The binder covers a stretch of β-sheet on its target, a DUF424 family protein, along with the loops and short helical segments around it. Hydrophobic side chains lie across this surface among charged and polar ones.

The target sequence is: MAAADGIVMRVHRVRAEIVVAACDAELVGRELPIGPGHATKVSPQFYGERQVSLEEFLWALEQATSANLLGPRVLRAAEEAGYVGAGGSGTLGGVPHAMIFSMSH

The starting design is a 92-residue minibinder with one strand and three helices: MAKKNRISIYLTDEELRDLKEEVEKESPKILKEFGDSSPDAKDIIFTLGIRLLARKNYNASNPEERKRSIRNAAKEAAEIVKEELEEEKKKQ

Folding the sequences together gives this model.
């Protein structure tokens, strides 16, 4: 339990795109404000409901053409593994957020 | 495994709201036809829309260009997802 990584993740395949959506498990289902009169839901249908290991998350990130990462835990993991540059994240409703894209040649 | 170049793109809160609004304009046909079977479609369109902005070297220095770019990205992303859902429906 204490060693659980606290990451939920879902992989969406759309044409040649591999979209990895991952977030800190405690965020799932929350509504995050993104401005006056606007909010976004941390949707379990998009970010997933099943917790995954850090290893599974990082492996999926390596395969992703697009990644939508939400939460301090997921971002810290991605930064430490080299997928997000130093200071290379923003926020969504005050929550750390990163969008990472693989560019085709 | 092929070597990948990766980029991050950051949108302001205003740009994020504008993109979500444009996604809401583009998704009604998808929701009407596939809604209960594709509850994640809006988030996928949103994510792919940001990818399209990143791929086109989006630069938001001009407000009119910003709005046009965001609208076009939402439209293109919505078409990609719609075509994928139509193909999945045919294949069963």
């Amino acid at each position: 339990m204490a060693a659980a990584d606290g990451i939920v993740m879902r992989v969406h395949r759309v044409r040649a795109e591999i979209v990895v959506a991952a977030c800190d498990a405690e965020l799932v289902g929350r509504e995050l404000p993104i401005g006056p009169g606007h909010a976004t839901k941390v949707s379990p249908q998009f970010y997933g409901e099943r917790q995954v290991s850090l290893e599974e998350f990082l492996w999926a990130l390596e395969q992703a053409t697009s990644a939508n990462l939400l939460g301090p835990r997921v971002l810290r993991a991605a930064e430490e593994a080299g997928y997000v540059g130093a200071g290379g994240s923003g926020t969504l409703g005050g929550v750390p957020h990163a969008m990472i894209f693989s560019m085709s040649h | 495994m092929a070597k990948k170049n990766r980029i991050s793109i950051y949108l302001t809160d205003e740009e994020l709201r504008d993109l979500k609004e444009e996604v809401e304009k583009e998704s009604p046909k998808i929701l009407k036809e596939f809604g209960d079977s594709s509850p994640d479609a809006k988030d996928i369109i949103f994510t792919l829309g940001i990818r399209l902005l990143a791929r086109k070297n989006y630069n938001a220095s001009n407000p009119e260009e910003r709005k046009r770019s965001i609208r076009n990205a939402a439209k293109e992303a919505a078409e990609i997802v719609k075509e994928e859902l139509e193909e999945e429906k045919k294949k069963q």

Every structure and binding outcome here comes from computation, and nothing has been measured. Replacements are always in the binder, and each trial builds on the running best, initially the starting design.

What does R to K at position 6 do? This strand arginine forms a salt bridge with target E62 and rests against Y83, I100 and F101. Predicted affinity is about the same, so arginine stays. Lysine loses the salt bridge but hydrogen-bonds to the target backbone at L61, E62 and A64, which may compensate.

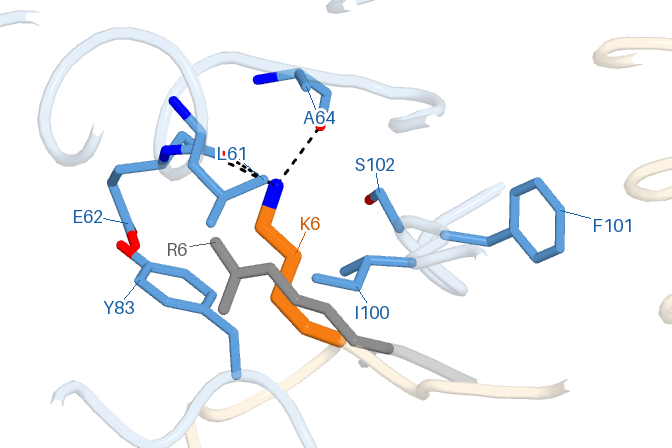
R to K at position 6, with the old side chain gray, the new one orange and target residues, including E62, Y83 and I100, blue. In every panel, a dashed line is a polar contact in that particular model; the text follows the consensus of the predictions, so the two can differ.

How about I to V at position 7, where isoleucine makes a backbone hydrogen bond with target F101 and touches M103? The modelled interface holds steady, and the replacement is not kept. Valine preserves both contacts, as might be expected of another strand-friendly, β-branched residue.

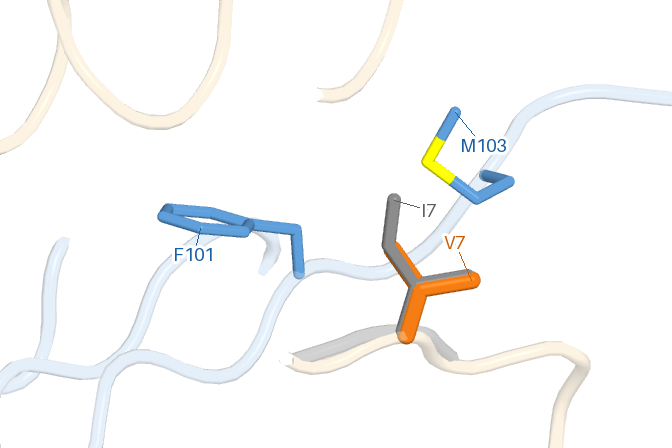
I to V at position 7, beside target F101 and M103.

What happens with M to Q at position 1, R to Q at 51, A to V at 54 and R to Q at 55? On the second helix, R51 forms a salt bridge with target E17 and hydrogen-bonds to the backbone of T65 and S102. Both R51 and A54 touch target F101, while R55 only grazes the target and M1 has no steady contact.

The modelled interface deteriorates, and the set is dropped. Q51 still reaches target E17 and F101, but without the salt bridge or backbone bonds. That loss is a plausible cause, though four simultaneous replacements leave the blame uncertain.

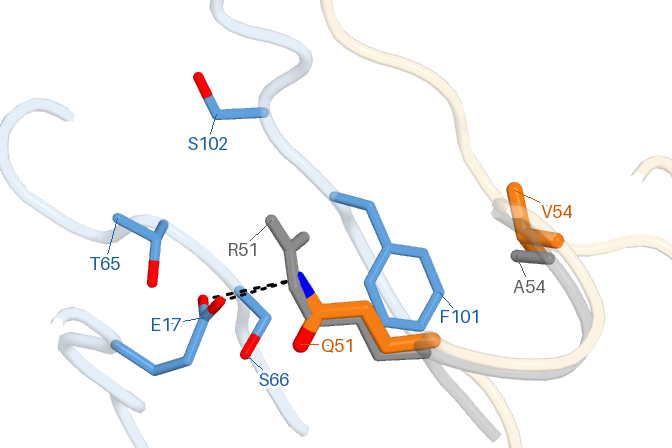
R to Q at position 51 and A to V at 54, near target E17, T65 and F101.

What comes of D to L at position 40, whose aspartate hydrogen-bonds to target H12 and touches Q45? Predicted affinity hardly moves, so aspartate remains. Leucine leans on target F46 instead, perhaps trading polar contacts for hydrophobic contact of similar worth.

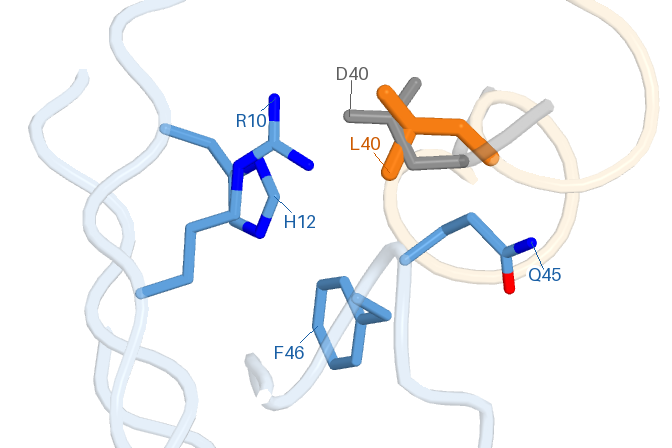
D to L at position 40, with target H12, Q45 and F46.

Does E to D at position 21 matter, given this first-helix glutamate's hydrogen bond to target H38? The modelled interface is essentially unchanged, as is the running best. The shorter aspartate makes the same bond, which probably explains the tie.

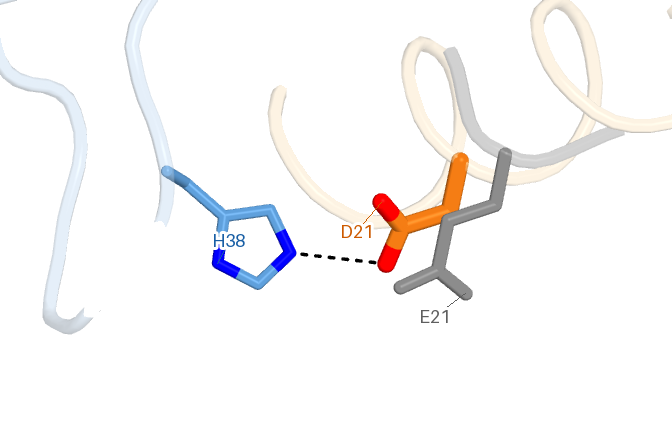
E to D at position 21, next to target H38.

What about D to W at position 43, where aspartate on the second helix lies against target F46? Predicted affinity is far lower, and the replacement is rejected. The binder can no longer be placed reliably, so there are no new contacts to read. Tryptophan may simply be too bulky here.

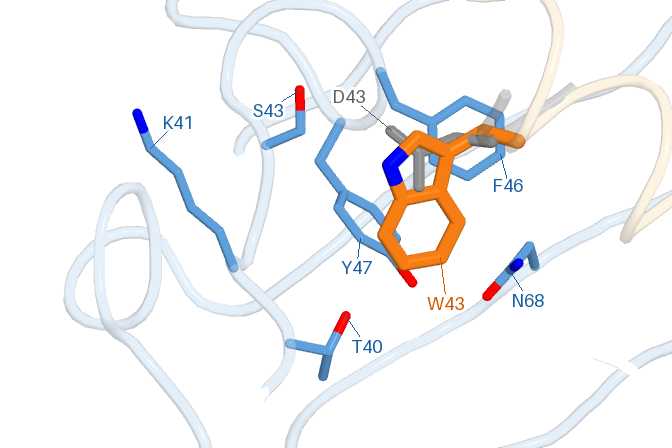
D to W at position 43, among target T40, F46 and N68.

How does the binder fare with I to F at position 9, T to L at 47, L to I at 48 and N to G at 59? I9 touches target F101, T47 meets target V19 and hydrogen-bonds to N68, and L48 touches target E17. N59 has no lasting contact.

The combination is predicted to destabilize the complex and is discarded. Its bound arrangement is too uncertain to explain why. Leucine cannot make threonine's side-chain hydrogen bond, but that is only one candidate.

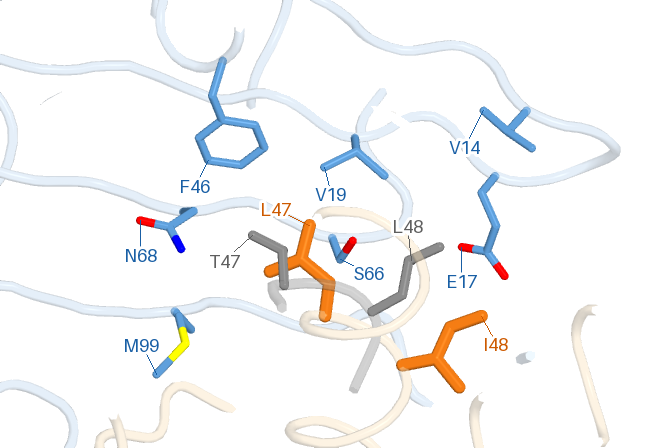
T to L at position 47 and L to I at 48, near target E17, V19 and N68.

What follows from K to L at position 4, R to Y at 17, R to A at 51 and V to Q at 81? K4 bonds to the backbone of target E62, and R17 to that of target I34 while touching H38. R51 holds its salt bridge to target E17, and V81 skims target V14.

Predicted affinity stays level, and none is adopted. L4 loses contact, Y17 hydrogen-bonds to target H38, and A51 retains only target F101. Meanwhile, binder R55 takes over the salt bridge to E17. This may be why losing R51 is tolerated here, whereas the earlier set removed both arginines.

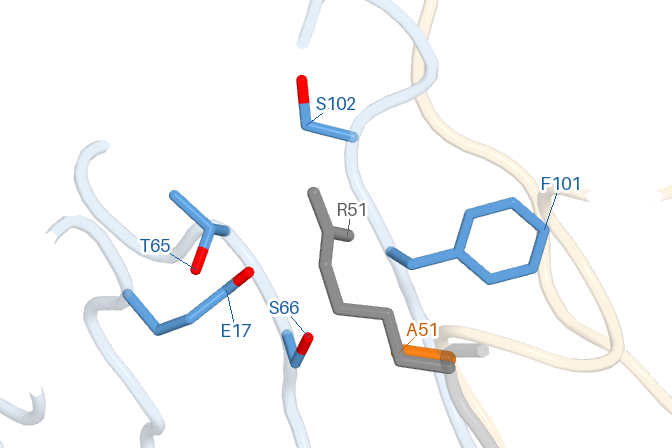
R to A at position 51, with target E17, T65 and F101.

What is the effect of I to L at position 80, a third-helix residue that just brushes target V14 and R15? The modelled interface improves, making this the running best. Leucine settles against target R15, and binder L48 gains contacts with target V14 and V19. Moving the side chain's branch point may let both helices sit more snugly.

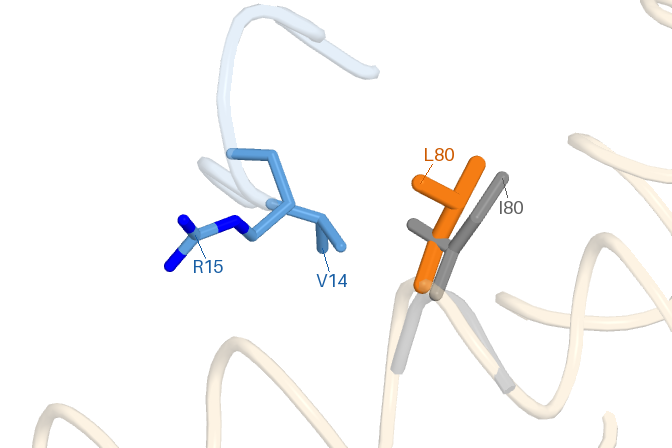
I to L at position 80, beside target V14 and R15.

With L80 in place, how does I to V at position 7 play out? Isoleucine still meets target F101 and M103. Again predicted affinity is similar, and the running best stands. Valine keeps those contacts, although binder K20 loses touch with target I34.

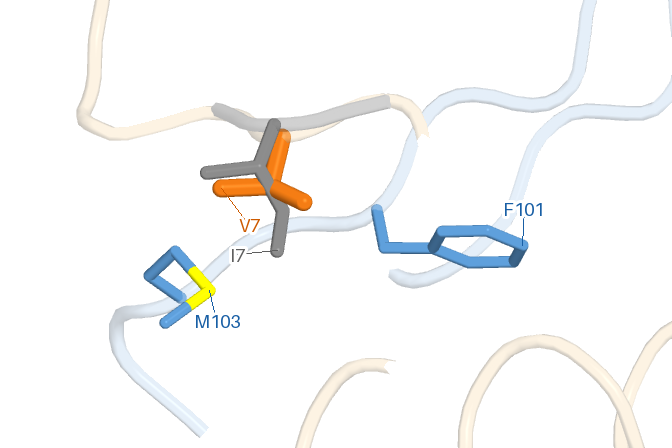
I to V at position 7, with target F101 and M103.

What does P to S at position 39 bring, where proline sits early in the second helix against target Q45? It is predicted to stabilize the complex and is carried forward. Serine hardly reaches Q45, so the contacts do not explain the gain. A change in the helix's local geometry is one possibility.

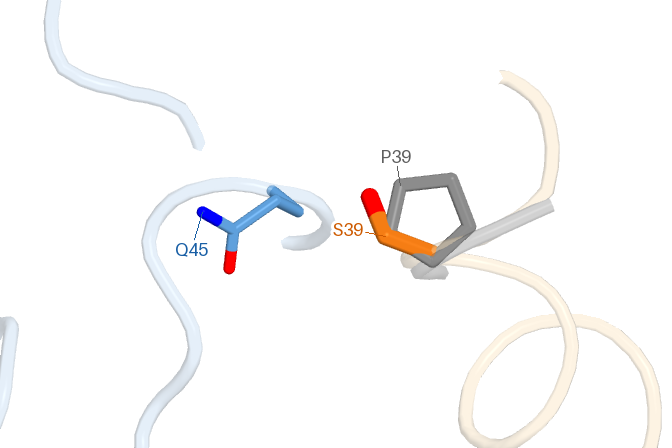
P to S at position 39, near target Q45.

What if I to V at position 7 comes with K to M at 20, I to A at 50 and P to K at 63? I7 pairs with target F101, K20 touches target I34, and I50 lies on target M99 and F101. P63 makes no steady contact.

Predicted affinity is higher, and all four join the running best. The new residues keep the same partners, while binder K4 regains a bond to the backbone of target E62. Methionine may suit hydrophobic I34 better than lysine does, but no single replacement can take the credit, and valine alone has been neutral.

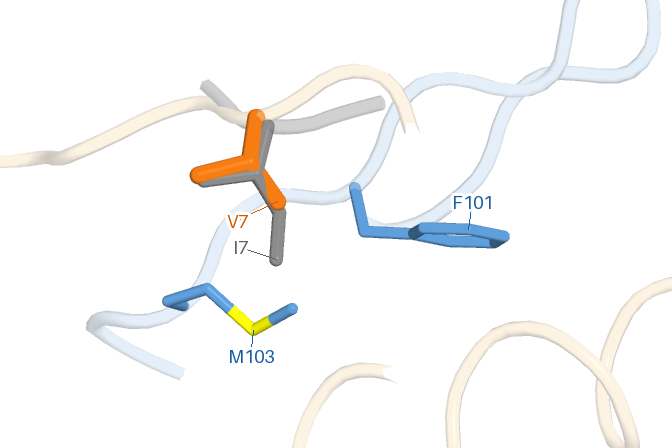
I to V at position 7, against target F101 and M103.

Where does Y to I at position 10 lead? In the running best, this loop tyrosine only grazes target S89. The modelled interface improves, and isoleucine is kept. It lies against target G88, S89 and G90, suggesting that a compact side chain fits this glycine-rich loop better than a large ring.

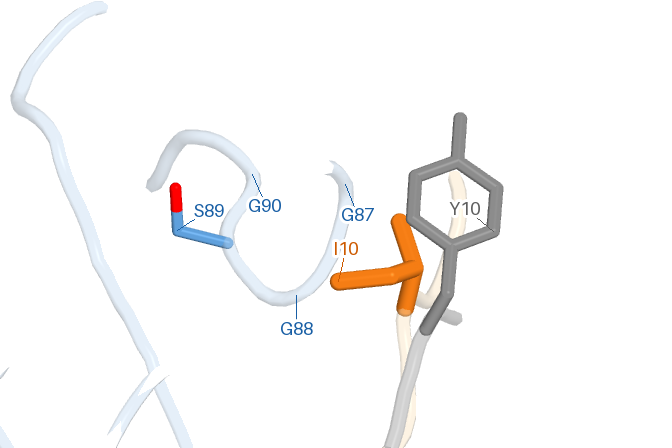
Y to I at position 10, alongside target G87 through G90.

What results from L to F at position 11, L to F at 48, L to G at 80 and E to P at 83? L48 rests on target V14, E17 and V19. The others now make only glancing contacts: L11 with target M99, L80 with target V14 and R15, and E83 with target R15.

The modelled interface deteriorates sharply, so the set is rejected. F11 meets target M99 and F48 keeps its partners, but hydrogen bonds vanish between binder I9 and target M99, and between binder E24 and target H38. Glycine and proline could unsettle the third helix, or the larger rings could shift the binder; this trial cannot separate those effects.

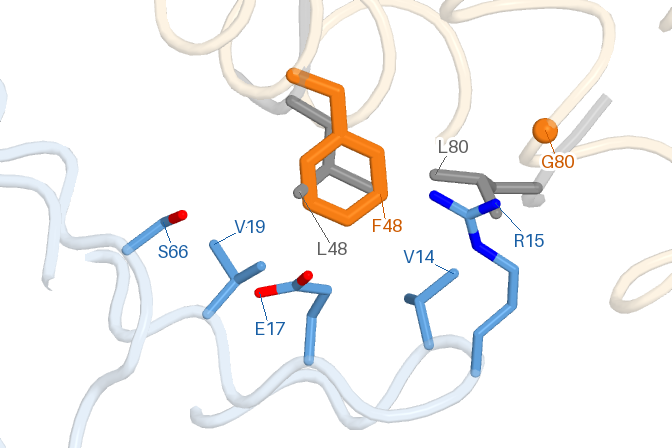
L to F at position 48 and L to G at 80, near target V14, R15, E17 and V19.

How does S to E at position 8 turn out, where serine hydrogen-bonds to the backbone of target G88? Predicted affinity is little changed, and serine stays. Glutamate bonds to the backbone of target G85 and touches V84, G88 and I100. Binder K4 and R6 each lose an interaction with target E62, possibly cancelling the gain.

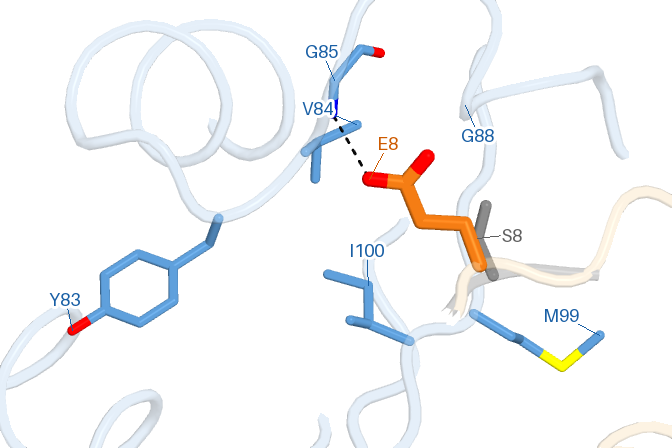
S to E at position 8, among target V84, G85, G88 and I100.

And what of S to D at position 8, I to L at 9, L to K at 80 and E to R at 87? S8 bonds to target G88, and I9 pairs with the backbone of target M99 while touching F101. L80 and E87 both skim target R15.

The modelled interface is comparable, and the set is not kept. L9 preserves its contacts, D8 loses the hydrogen bond, K80 stays peripheral, and R87 touches target R15 despite their like charges. The intact strand pairing may help the binder absorb these changes.

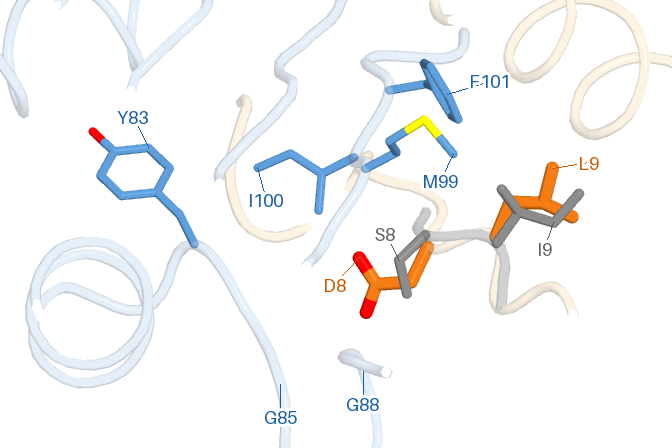
S to D at position 8 and I to L at 9, near target G88, M99 and F101.

The best design overall therefore carries V7, I10, M20, S39, A50, K63 and L80. Its predicted affinity is far higher than the starting design's, and its interface is modelled with confidence.

Its sequence is: MAKKNRVSIILTDEELRDLMEEVEKESPKILKEFGDSSSDAKDIIFTLGARLLARKNYNASNKEERKRSIRNAAKEAAELVKEELEEEKKKQ

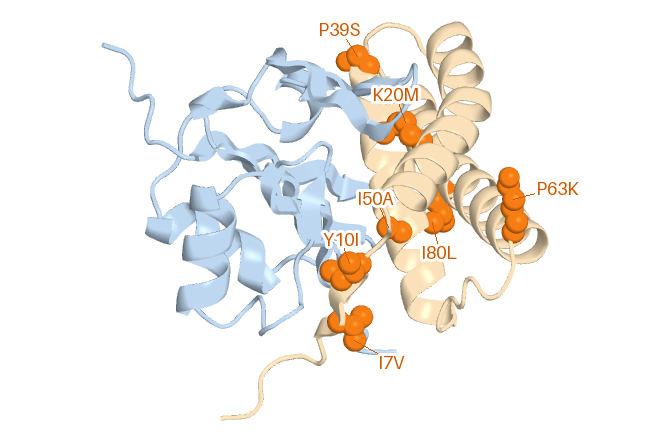
The final complex, with the target pale blue, the binder pale orange and side chains that differ from the start as orange spheres.

Against this target, the predictions favor a binder whose backbone at positions 5, 7 and 9 pairs with target M103, F101 and M99. Valine or isoleucine serves at 7, and a long basic residue at 6 reaches target E62. At 10, isoleucine is preferred to tyrosine against the glycine-rich loop.

The second helix carries much of the remaining interface. The favored design presents hydrophobic side chains at 44, 46, 48, 50 and 54, with alanine sufficient at the last two. It also offers threonine at 47 to target N68 and an arginine to target E17, from position 51 or possibly 55. At the edges, the predictions prefer serine to proline at 39 and leucine to isoleucine at 80.

They argue most clearly against tryptophan at 43. More tentatively, since these replacements come in groups, they discourage removing both arginines at 51 and 55, placing larger hydrophobic residues at 9 and 47, and putting glycine and proline into the third helix.